# Antibody Fv replacements against an alphaproteobacterial ribbon-helix-helix domain-containing protein

Target: MATARNKARNKRSLTIARHRTSVSLEQPFWDALTEIARDQGKSIAELVGEIDQERTERGDGTSLSAALRLYVLARMKDARKQQTS

Starting Fv (heavy chain H: and light chain L:, each numbered sequentially; target residues carry no prefix): VH: DVQLQESGPSLVKPSQTLSLTCSVTGDSITSGYWSWIRKFPGNRLEYMGYVDENGKAYYNPSLKSRISITRDTSKNQYYLDLNSVTTEDTATYYCANYKGSYWGQGTLVTVSA VL: DIVLTQSPATLSVTPGNSVSLSCRASQSIDDDLHWYQQKSHESPRLLIKFASTLQSGIPSRFSGSGSGTDFTLSINSVETEDFGMYFCQQINERPRTFGGGTKLEIK

A model of the two together, with the target as the first chain:
Amino acid sequence: MATARNKARNKRSLTIARHRTSVSLEQPFWDALTEIARDQGKSIAELVGEIDQERTERGDGTSLSAALRLYVLARMKDARKQQTS
Amino acid sequence: DVQLQESGPSLVKPSQTLSLTCSVTGDSITSGYWSWIRKFPGNRLEYMGYVDENGKAYYNPSLKSRISITRDTSKNQYYLDLNSVTTEDTATYYCANYKGSYWGQGTLVTVSA
Amino acid sequence: DIVLTQSPATLSVTPGNSVSLSCRASQSIDDDLHWYQQKSHESPRLLIKFASTLQSGIPSRFSGSGSGTDFTLSINSVETEDFGMYFCQQINERPRTFGGGTKLEIK
Repeated sequence: MATARNKARNKRSLTIARHRTSVSLEQPFWDALTEIARDQGKSIAELVGEIDQERTERGDGTSLSAALRLYVLARMKDARKQQTS
Repeated sequence: DVQLQESGPSLVKPSQTLSLTCSVTGDSITSGYWSWIRKFPGNRLEYMGYVDENGKAYYNPSLKSRISITRDTSKNQYYLDLNSVTTEDTATYYCANYKGSYWGQGTLVTVSA
Repeated sequence: DIVLTQSPATLSVTPGNSVSLSCRASQSIDDDLHWYQQKSHESPRLLIKFASTLQSGIPSRFSGSGSGTDFTLSINSVETEDFGMYFCQQINERPRTFGGGTKLEIK
């Protein structure tokens, strides 16, 4: 059982737009982001950078960690719709 | 089969705008990410930029003030515009999908007076 | 920008022998490295993605290894069709960058 590890927030330092940025997410979110990035043919840093850029352009005050969780949630809802036929 | 094909002029004068078209068949450009890459004389490759599935473009910072990547989903085409070219922009230009698994044949563009 | 240094610049090999091509990154890029082959007058062909994953349709004599800053493309028993240019590409951060290439030529 890896339940405790899955609940822990894992801090990662990523280079986004030539700046080191620290992001803390639960491991299942990192796992989902990695899978999504690979499916799109990009690195996790490229995906996070795109999400961060869009978040900054919106200007609504959402933290990067929150934007990443919402992104994963949106992708999982789309994937579930594709599978429930 | 996904196929990509570049089209446009082979000769452009300095200070003009280089404009290229990539025609995509076998897939919708709204279902993936699409790139422009160029190869200079001497085998140096440069990633110029890409457009995502929503039409948002991302550019190499070295080209940001001069480059525009756009698309026309009804024609299943995407475009490169490079402004204010110099002889240093002479290169073979490729369109490719973002994953790098499909590439056009490449088109040589010479910038010369 | 991340600089990729490929070595050697030129590698001469007799068909049937094995070779290794090196790509070194200026900073850690994890496994975010692709390898391409480009023959004269052709477009690049993706060989290896994410350092070690063989692209569909590529012969199993090609393999990739490494992570962090040091990466290797290996060709086991080189065939005459393998001669040409080889480029590494990092996708760890934007802009994506390419190495300067290694020319594989017949000895």

All structures and outcomes here are computed, and none is measured.

## Round 1: H:Thr30Ser/H:Tyr33Ile/H:Glu53Gln

This variant is predicted to bind better than the starting design and becomes the reference. In CDR-H1, H:Tyr33 hydrogen-bonds to Lys42 and Glu50 and rests against Lys42, whereas isoleucine only grazes Gln40 and Lys42. The other two positions make no lasting contact before or after.

Elsewhere, H:Tyr98 gains packing on Glu46, while H:Tyr58 loses packing on Glu50 and Gln53, and L:Phe50 on Gly41. These contacts do not readily explain the gain, and no single replacement can be credited.

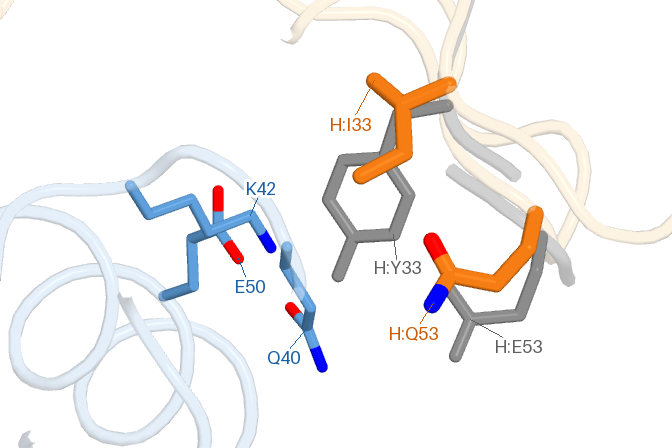
H:Tyr33Ile and H:Glu53Gln with Gln40, Lys42 and Glu50, showing old side chains in gray, new ones in orange and target residues in blue. In every panel, a dashed line is a polar contact in that particular model; some don't hold up in repeat predictions, and the text doesn't count them.

## Round 2: H:Tyr98Trp/L:Asn92Thr/L:Arg96Asn

With these three replacements, the Fv is predicted to bind far worse, and no reliable complex emerges. In the reference, H:Tyr98 of CDR-H3 lies against Gly41, Lys42 and Glu46 and hydrogen-bonds to Glu46. In CDR-L3, L:Asn92 bonds to Ser43 through its backbone, while L:Arg96 bonds to the Gly41 backbone and forms a salt bridge with Glu46. Tryptophan lacks the hydroxyl and asparagine the charge, so two links to Glu46 are probably compromised together.

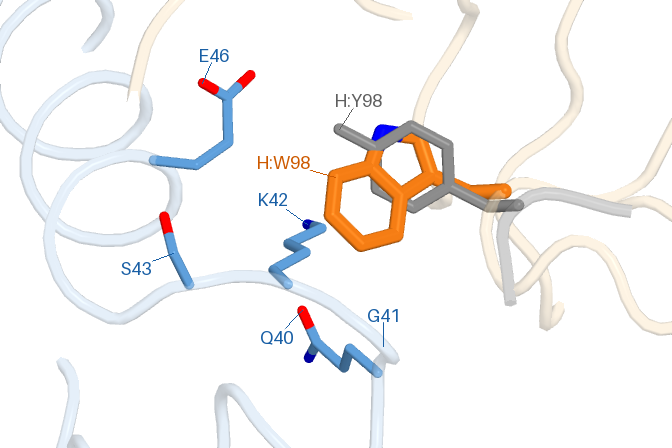
H:Tyr98Trp with Gln40, Gly41, Lys42, Ser43 and Glu46.

## Round 3: H:Tyr58Thr/L:Arg94Val

The pair is predicted to bind about as well as the reference, which stays in place. H:Tyr58 of CDR-H2 only brushes the helical Glu50, and L:Arg94 of CDR-L3 forms a salt bridge with it. Neither smaller side chain keeps a steady contact, suggesting that Glu50 contributes little in this design.

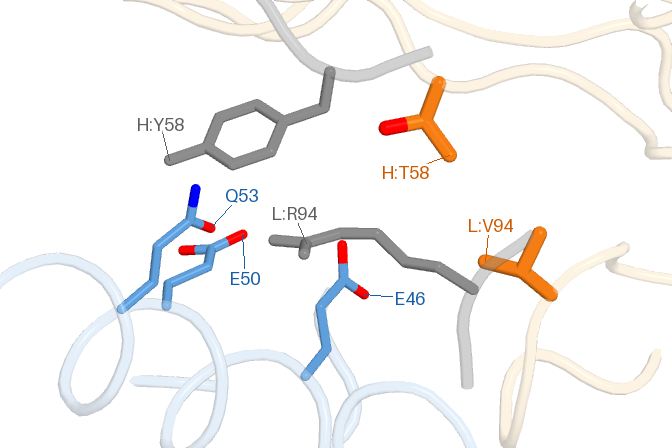
L:Arg94Val and H:Tyr58Thr with Glu46, Glu50 and Gln53.

## Round 4: H:Tyr98Ala/L:Ile91Ala

The double alanine variant is predicted to bind far worse. L:Ile91 of CDR-L3 packs against Lys42 and makes a backbone hydrogen bond to Ser43. Trimming both it and H:Tyr98 to methyl groups likely removes much of the cover around Lys42, and the Fv's placement becomes uncertain.

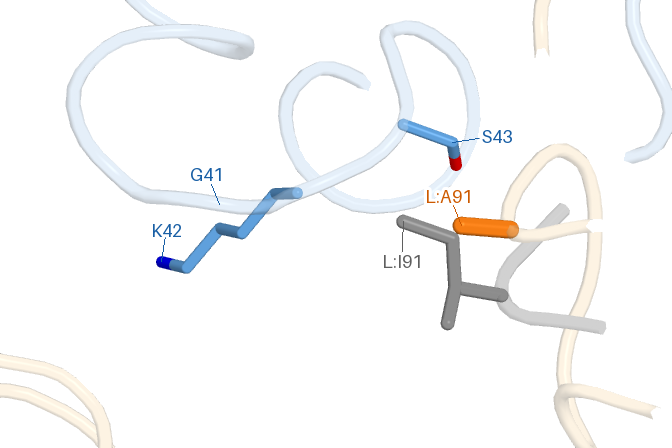
L:Ile91Ala with Gly41, Lys42 and Ser43.

## Round 5: L:Asp31Asn/L:Ile91Tyr/L:Arg96Tyr

This light-chain combination is predicted to bind far worse, with no dependable binding mode. It neutralizes two salt-bridge partners: L:Asp31 of CDR-L1, which pairs with Arg38, and L:Arg96, which pairs with Glu46. A ring replacing L:Ile91 may also crowd the target's Gly41–Ser43 loop.

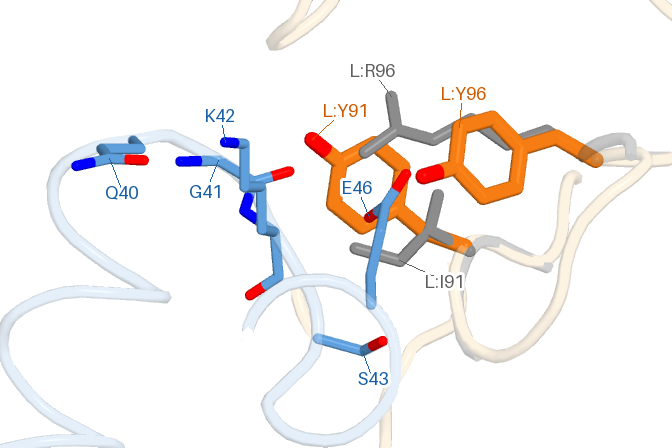
L:Ile91Tyr and L:Arg96Tyr, overlaid on the reference pose, with Gln40, Gly41, Lys42, Ser43 and Glu46.

## Round 6: H:Tyr98Arg/H:Lys99Pro/L:Phe50Leu

The resulting Fv is predicted to bind far worse and cannot be positioned reliably. H:Lys99 of CDR-H3 hydrogen-bonds to the Asp39 backbone and lies along Gln40 and Gly41. Proline cannot donate such a bond and may reshape the CDR. Two rings also disappear: that of H:Tyr98, and that of L:Phe50 in CDR-L2, which rests on Arg38.

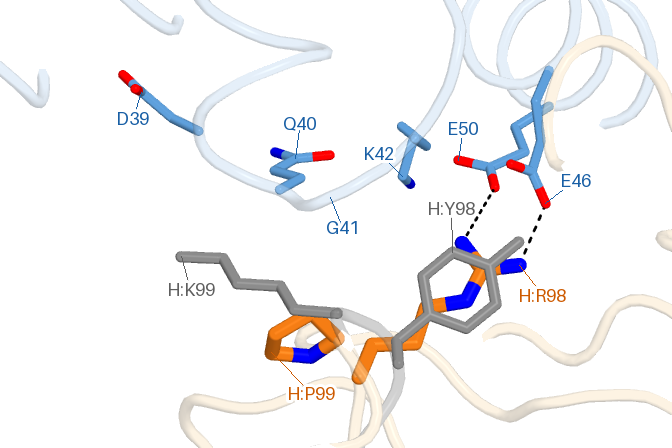
H:Tyr98Arg and H:Lys99Pro with Asp39, Gln40, Gly41, Lys42, Glu46 and Glu50.

## Round 7: H:Tyr98Val/L:Phe50Ile/L:Arg96Lys

This set is predicted to bind far worse, leaving the complex ill-defined. Branched aliphatic side chains offer no flat face to Lys42 or Arg38, and valine cannot bond to Glu46. Lysine preserves the charge of L:Arg96 but may be less able to span Gly41 and Glu46.

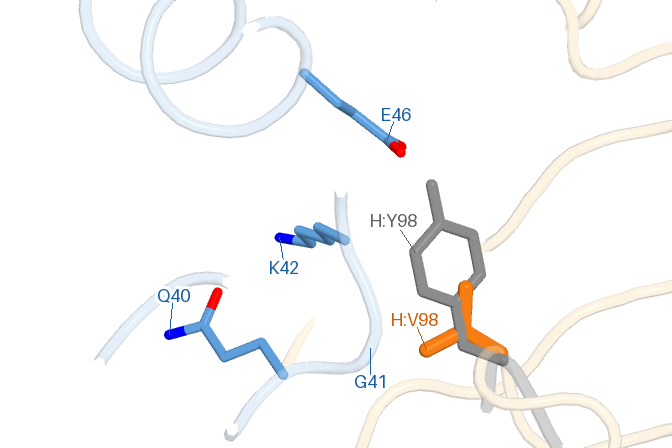
H:Tyr98Val with Gln40, Gly41, Lys42 and Glu46.

## Round 8: H:Tyr50Phe/L:Phe50Tyr/L:Arg96Glu

Here the Fv is predicted to bind far worse, without a trustworthy orientation. The aromatic exchanges are modest: H:Tyr50 of CDR-H2, which only skims Glu46 and Glu50, loses a hydroxyl, and L:Phe50 gains one. The likelier cause is the charge reversal at L:Arg96, which would set a carboxylate against Glu46.

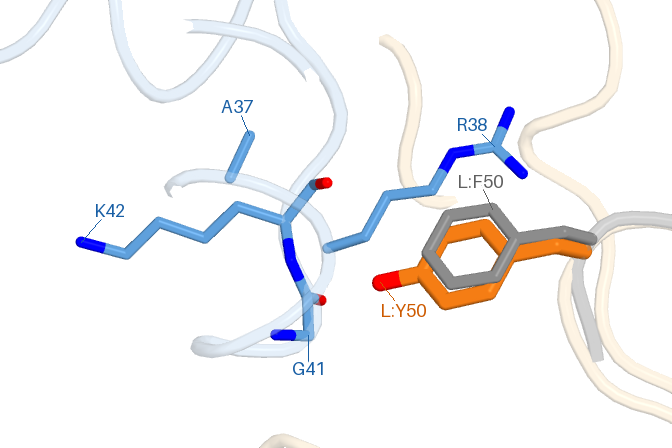
L:Phe50Tyr, overlaid on the reference pose, with Ala37, Arg38, Gly41 and Lys42.

## Round 9: H:Tyr98Lys/L:Asp32Tyr/L:Arg96Trp

This variant is predicted to bind worse. H:Lys98 takes over the Gly41 backbone bond and Glu46 salt bridge formerly made by L:Arg96, while L:Trp96 merely leans on Glu46. In CDR-L1, L:Tyr32 retains the aspartate's packing on Ser43 and adds a bond to the Ile44 backbone. The relocated charge may preserve a defined complex without making up for the lost packing of H:Tyr98.

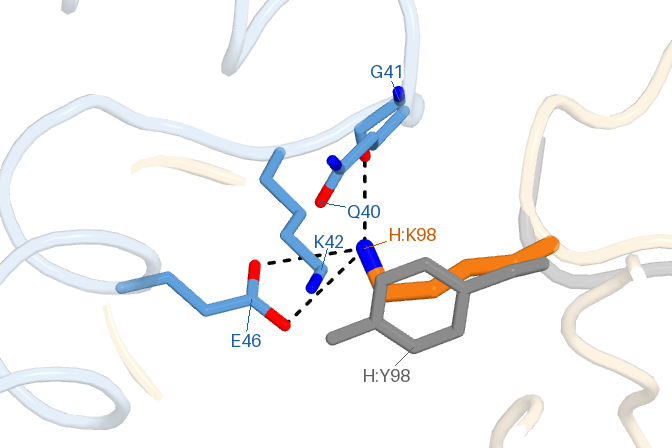
H:Tyr98Lys with Gln40, Gly41, Lys42 and Glu46.

## Round 10: H:Tyr98Arg/L:Phe50Leu

These two replacements give an Fv that is predicted to bind far worse. The complex is unresolved even with H:Lys99 intact, so the proline of round 6 is not needed for that effect. Besides the loss of both rings, arginine could bring unfavorable charge near Lys42 and L:Arg96.

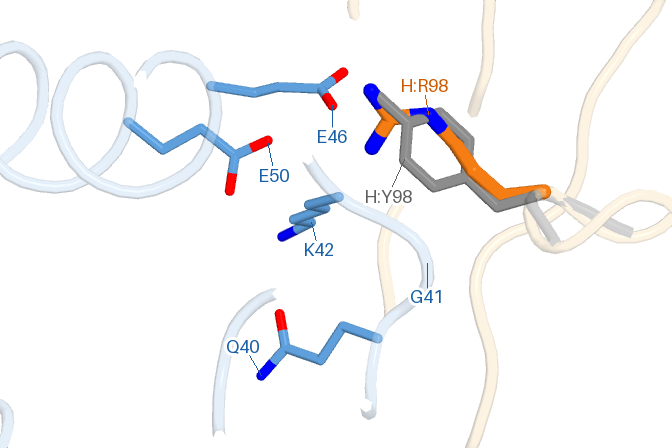
H:Tyr98Arg, overlaid on the reference pose, with Gln40, Gly41, Lys42, Glu46 and Glu50.

## Round 11: L:Phe50Trp/L:Glu93Tyr

Predicted binding is essentially unchanged with this pair, and the round 1 design remains the reference. The larger indole extends packing from Arg38 to Gly41, Lys42 and Ser43. In CDR-L3, L:Tyr93 keeps the glutamate's contact with the strand residue Thr15, and also packs against Arg18 and bonds to its backbone.

CDR-H2 gains packing on Glu50 and Glu54, but H:Tyr98 no longer packs against Glu46. The broader interface brings no clear advantage.

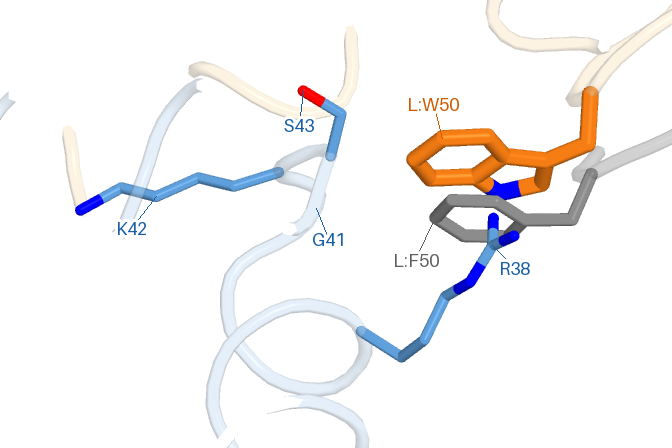
L:Phe50Trp with Arg38, Gly41, Lys42 and Ser43.

## Round 12: H:Tyr50His/L:Phe50Trp

This combination is predicted to bind better and is carried forward as the reference. L:Trp50 again covers Arg38 and the Gly41–Ser43 loop, while H:His50 gives up the tyrosine's marginal contacts with Glu46 and Glu50. L:Arg94 gains packing on Glu46, and L:Asp32 loses its packing on Ser43. Since round 11 also contains the tryptophan, the gain may depend on the histidine or on retaining L:Glu93.

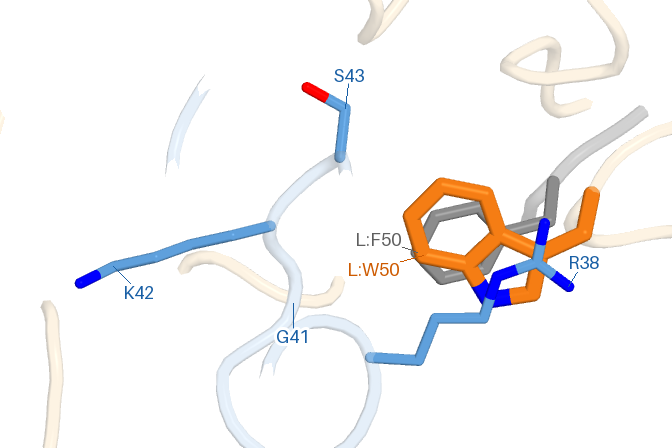
L:Phe50Trp with Arg38, Gly41, Lys42 and Ser43.

## Round 13: H:Tyr98Leu/L:Arg96Tyr

Against the new reference, this variant is predicted to bind far worse and has no credible placement. Leucine cannot hydrogen-bond to Glu46, and tyrosine cannot form the salt bridge. Unlike round 9, neither position supplies a positive charge, which may explain the larger loss.

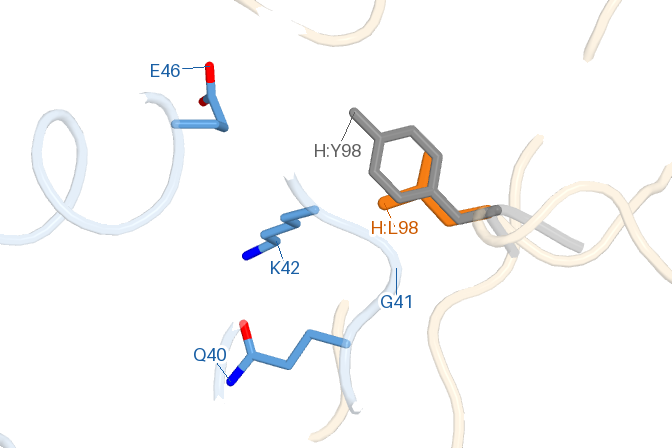
H:Tyr98Leu with Gln40, Gly41, Lys42 and Glu46.

## Round 14: H:Asn54Ser/L:Trp50Tyr

With this pair, the Fv is predicted to bind better, and it becomes the reference. Neither residue at H:54, in CDR-H2, engages the target steadily. L:Tyr50 keeps a ring against Arg38 and exchanges the indole's loop packing for a hydrogen bond to the Lys42 backbone.

L:Asp32 regains packing on Ser43, and L:Ile91 on Lys42, suggesting that the smaller ring lets its neighbors settle closer, although the serine may also contribute. The tyrosine's fit here further implicates L:Arg96Glu in round 8.

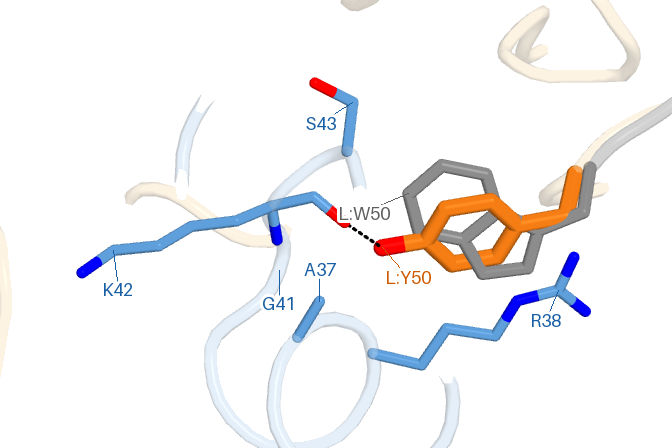
L:Trp50Tyr with Ala37, Arg38, Gly41, Lys42 and Ser43.

## Round 15: H:Tyr98Gln/L:Arg94Gln

The double glutamine variant is predicted to bind worse. H:Gln98 only grazes Gln40, Gly41 and Lys42 and makes no bond to Glu46. L:Arg94 pairs with both Glu46 and Glu50 in this reference, whereas glutamine scarcely reaches Glu46. New contacts from H:Lys56 to Glu57 and from H:Tyr58 to Glu50 apparently do not compensate.

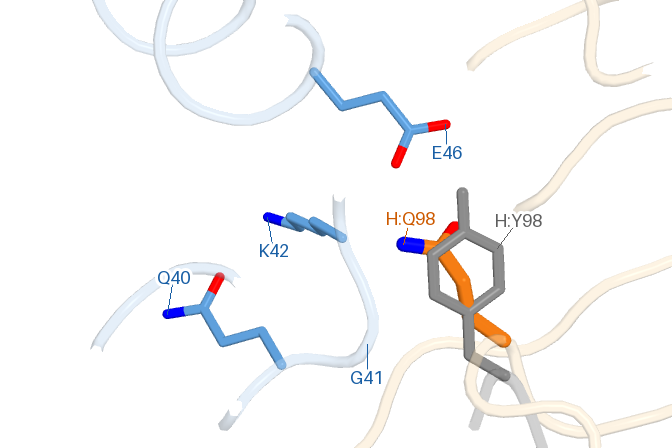
H:Tyr98Gln with Gln40, Gly41, Lys42 and Glu46.

## Round 16: H:Tyr98Arg/L:Ile91Thr

This pair is predicted to bind far worse, with the Fv's position left uncertain. L:Ile91 packs against Lys42 and Ser43 in the reference, and threonine offers less nonpolar surface. As in round 4, changing it together with H:Tyr98 probably loosens the hold on Lys42.

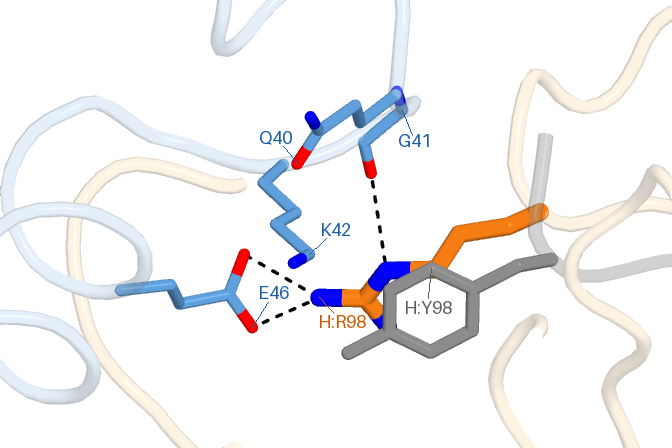
H:Tyr98Arg with Gln40, Gly41, Lys42 and Glu46.

## Final design and target preferences

The round 14 design is the best overall and is predicted to bind far better than the start, with a confidently modelled interface. It carries H:Thr30Ser/H:Tyr33Ile/H:Tyr50His/H:Glu53Gln/H:Asn54Ser/L:Phe50Tyr.

Final Fv: VH: DVQLQESGPSLVKPSQTLSLTCSVTGDSISSGIWSWIRKFPGNRLEYMGHVDQSGKAYYNPSLKSRISITRDTSKNQYYLDLNSVTTEDTATYYCANYKGSYWGQGTLVTVSA VL: DIVLTQSPATLSVTPGNSVSLSCRASQSIDDDLHWYQQKSHESPRLLIKYASTLQSGIPSRFSGSGSGTDFTLSINSVETEDFGMYFCQQINERPRTFGGGTKLEIK

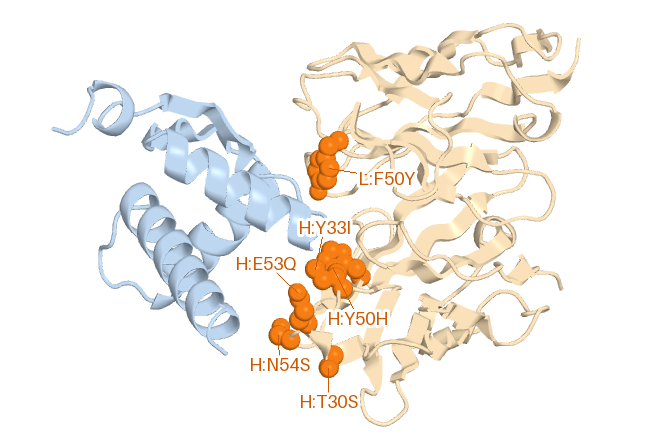
The whole final complex, with the target in pale blue, the Fv in pale orange and side chains that differ from the start as orange spheres.

The predictions favor a binder that grips the Gly41–Ser43 loop and its flanking helices. Around Glu46, they favor tyrosine at H:98 for packing and hydrogen bonding, and arginine at L:96 to link Glu46 with the Gly41 backbone. L:Arg94 adds further charge pairing, though an earlier reference tolerates its loss.

At Arg38, the favored partners are an acid at L:31 and an aromatic ring at L:50, where tyrosine also bonds to the Lys42 backbone. Nonpolar L:Ile91 covers Lys42 and Ser43, and both it and L:Asn92 bond to Ser43 through the backbone. L:Asp32 against Ser43, H:Lys99 at Asp39 and Gln40, and L:Glu93 at Thr15 complete the interface. The tyrosines at H:33, H:50 and H:58 appear dispensable.

Because replacements always come in combination, individual contributions remain inferred. With that limit, the predictions argue against replacing H:Tyr98 or L:Ile91, removing the ring at L:50, or neutralizing or reversing the charge of L:Arg96.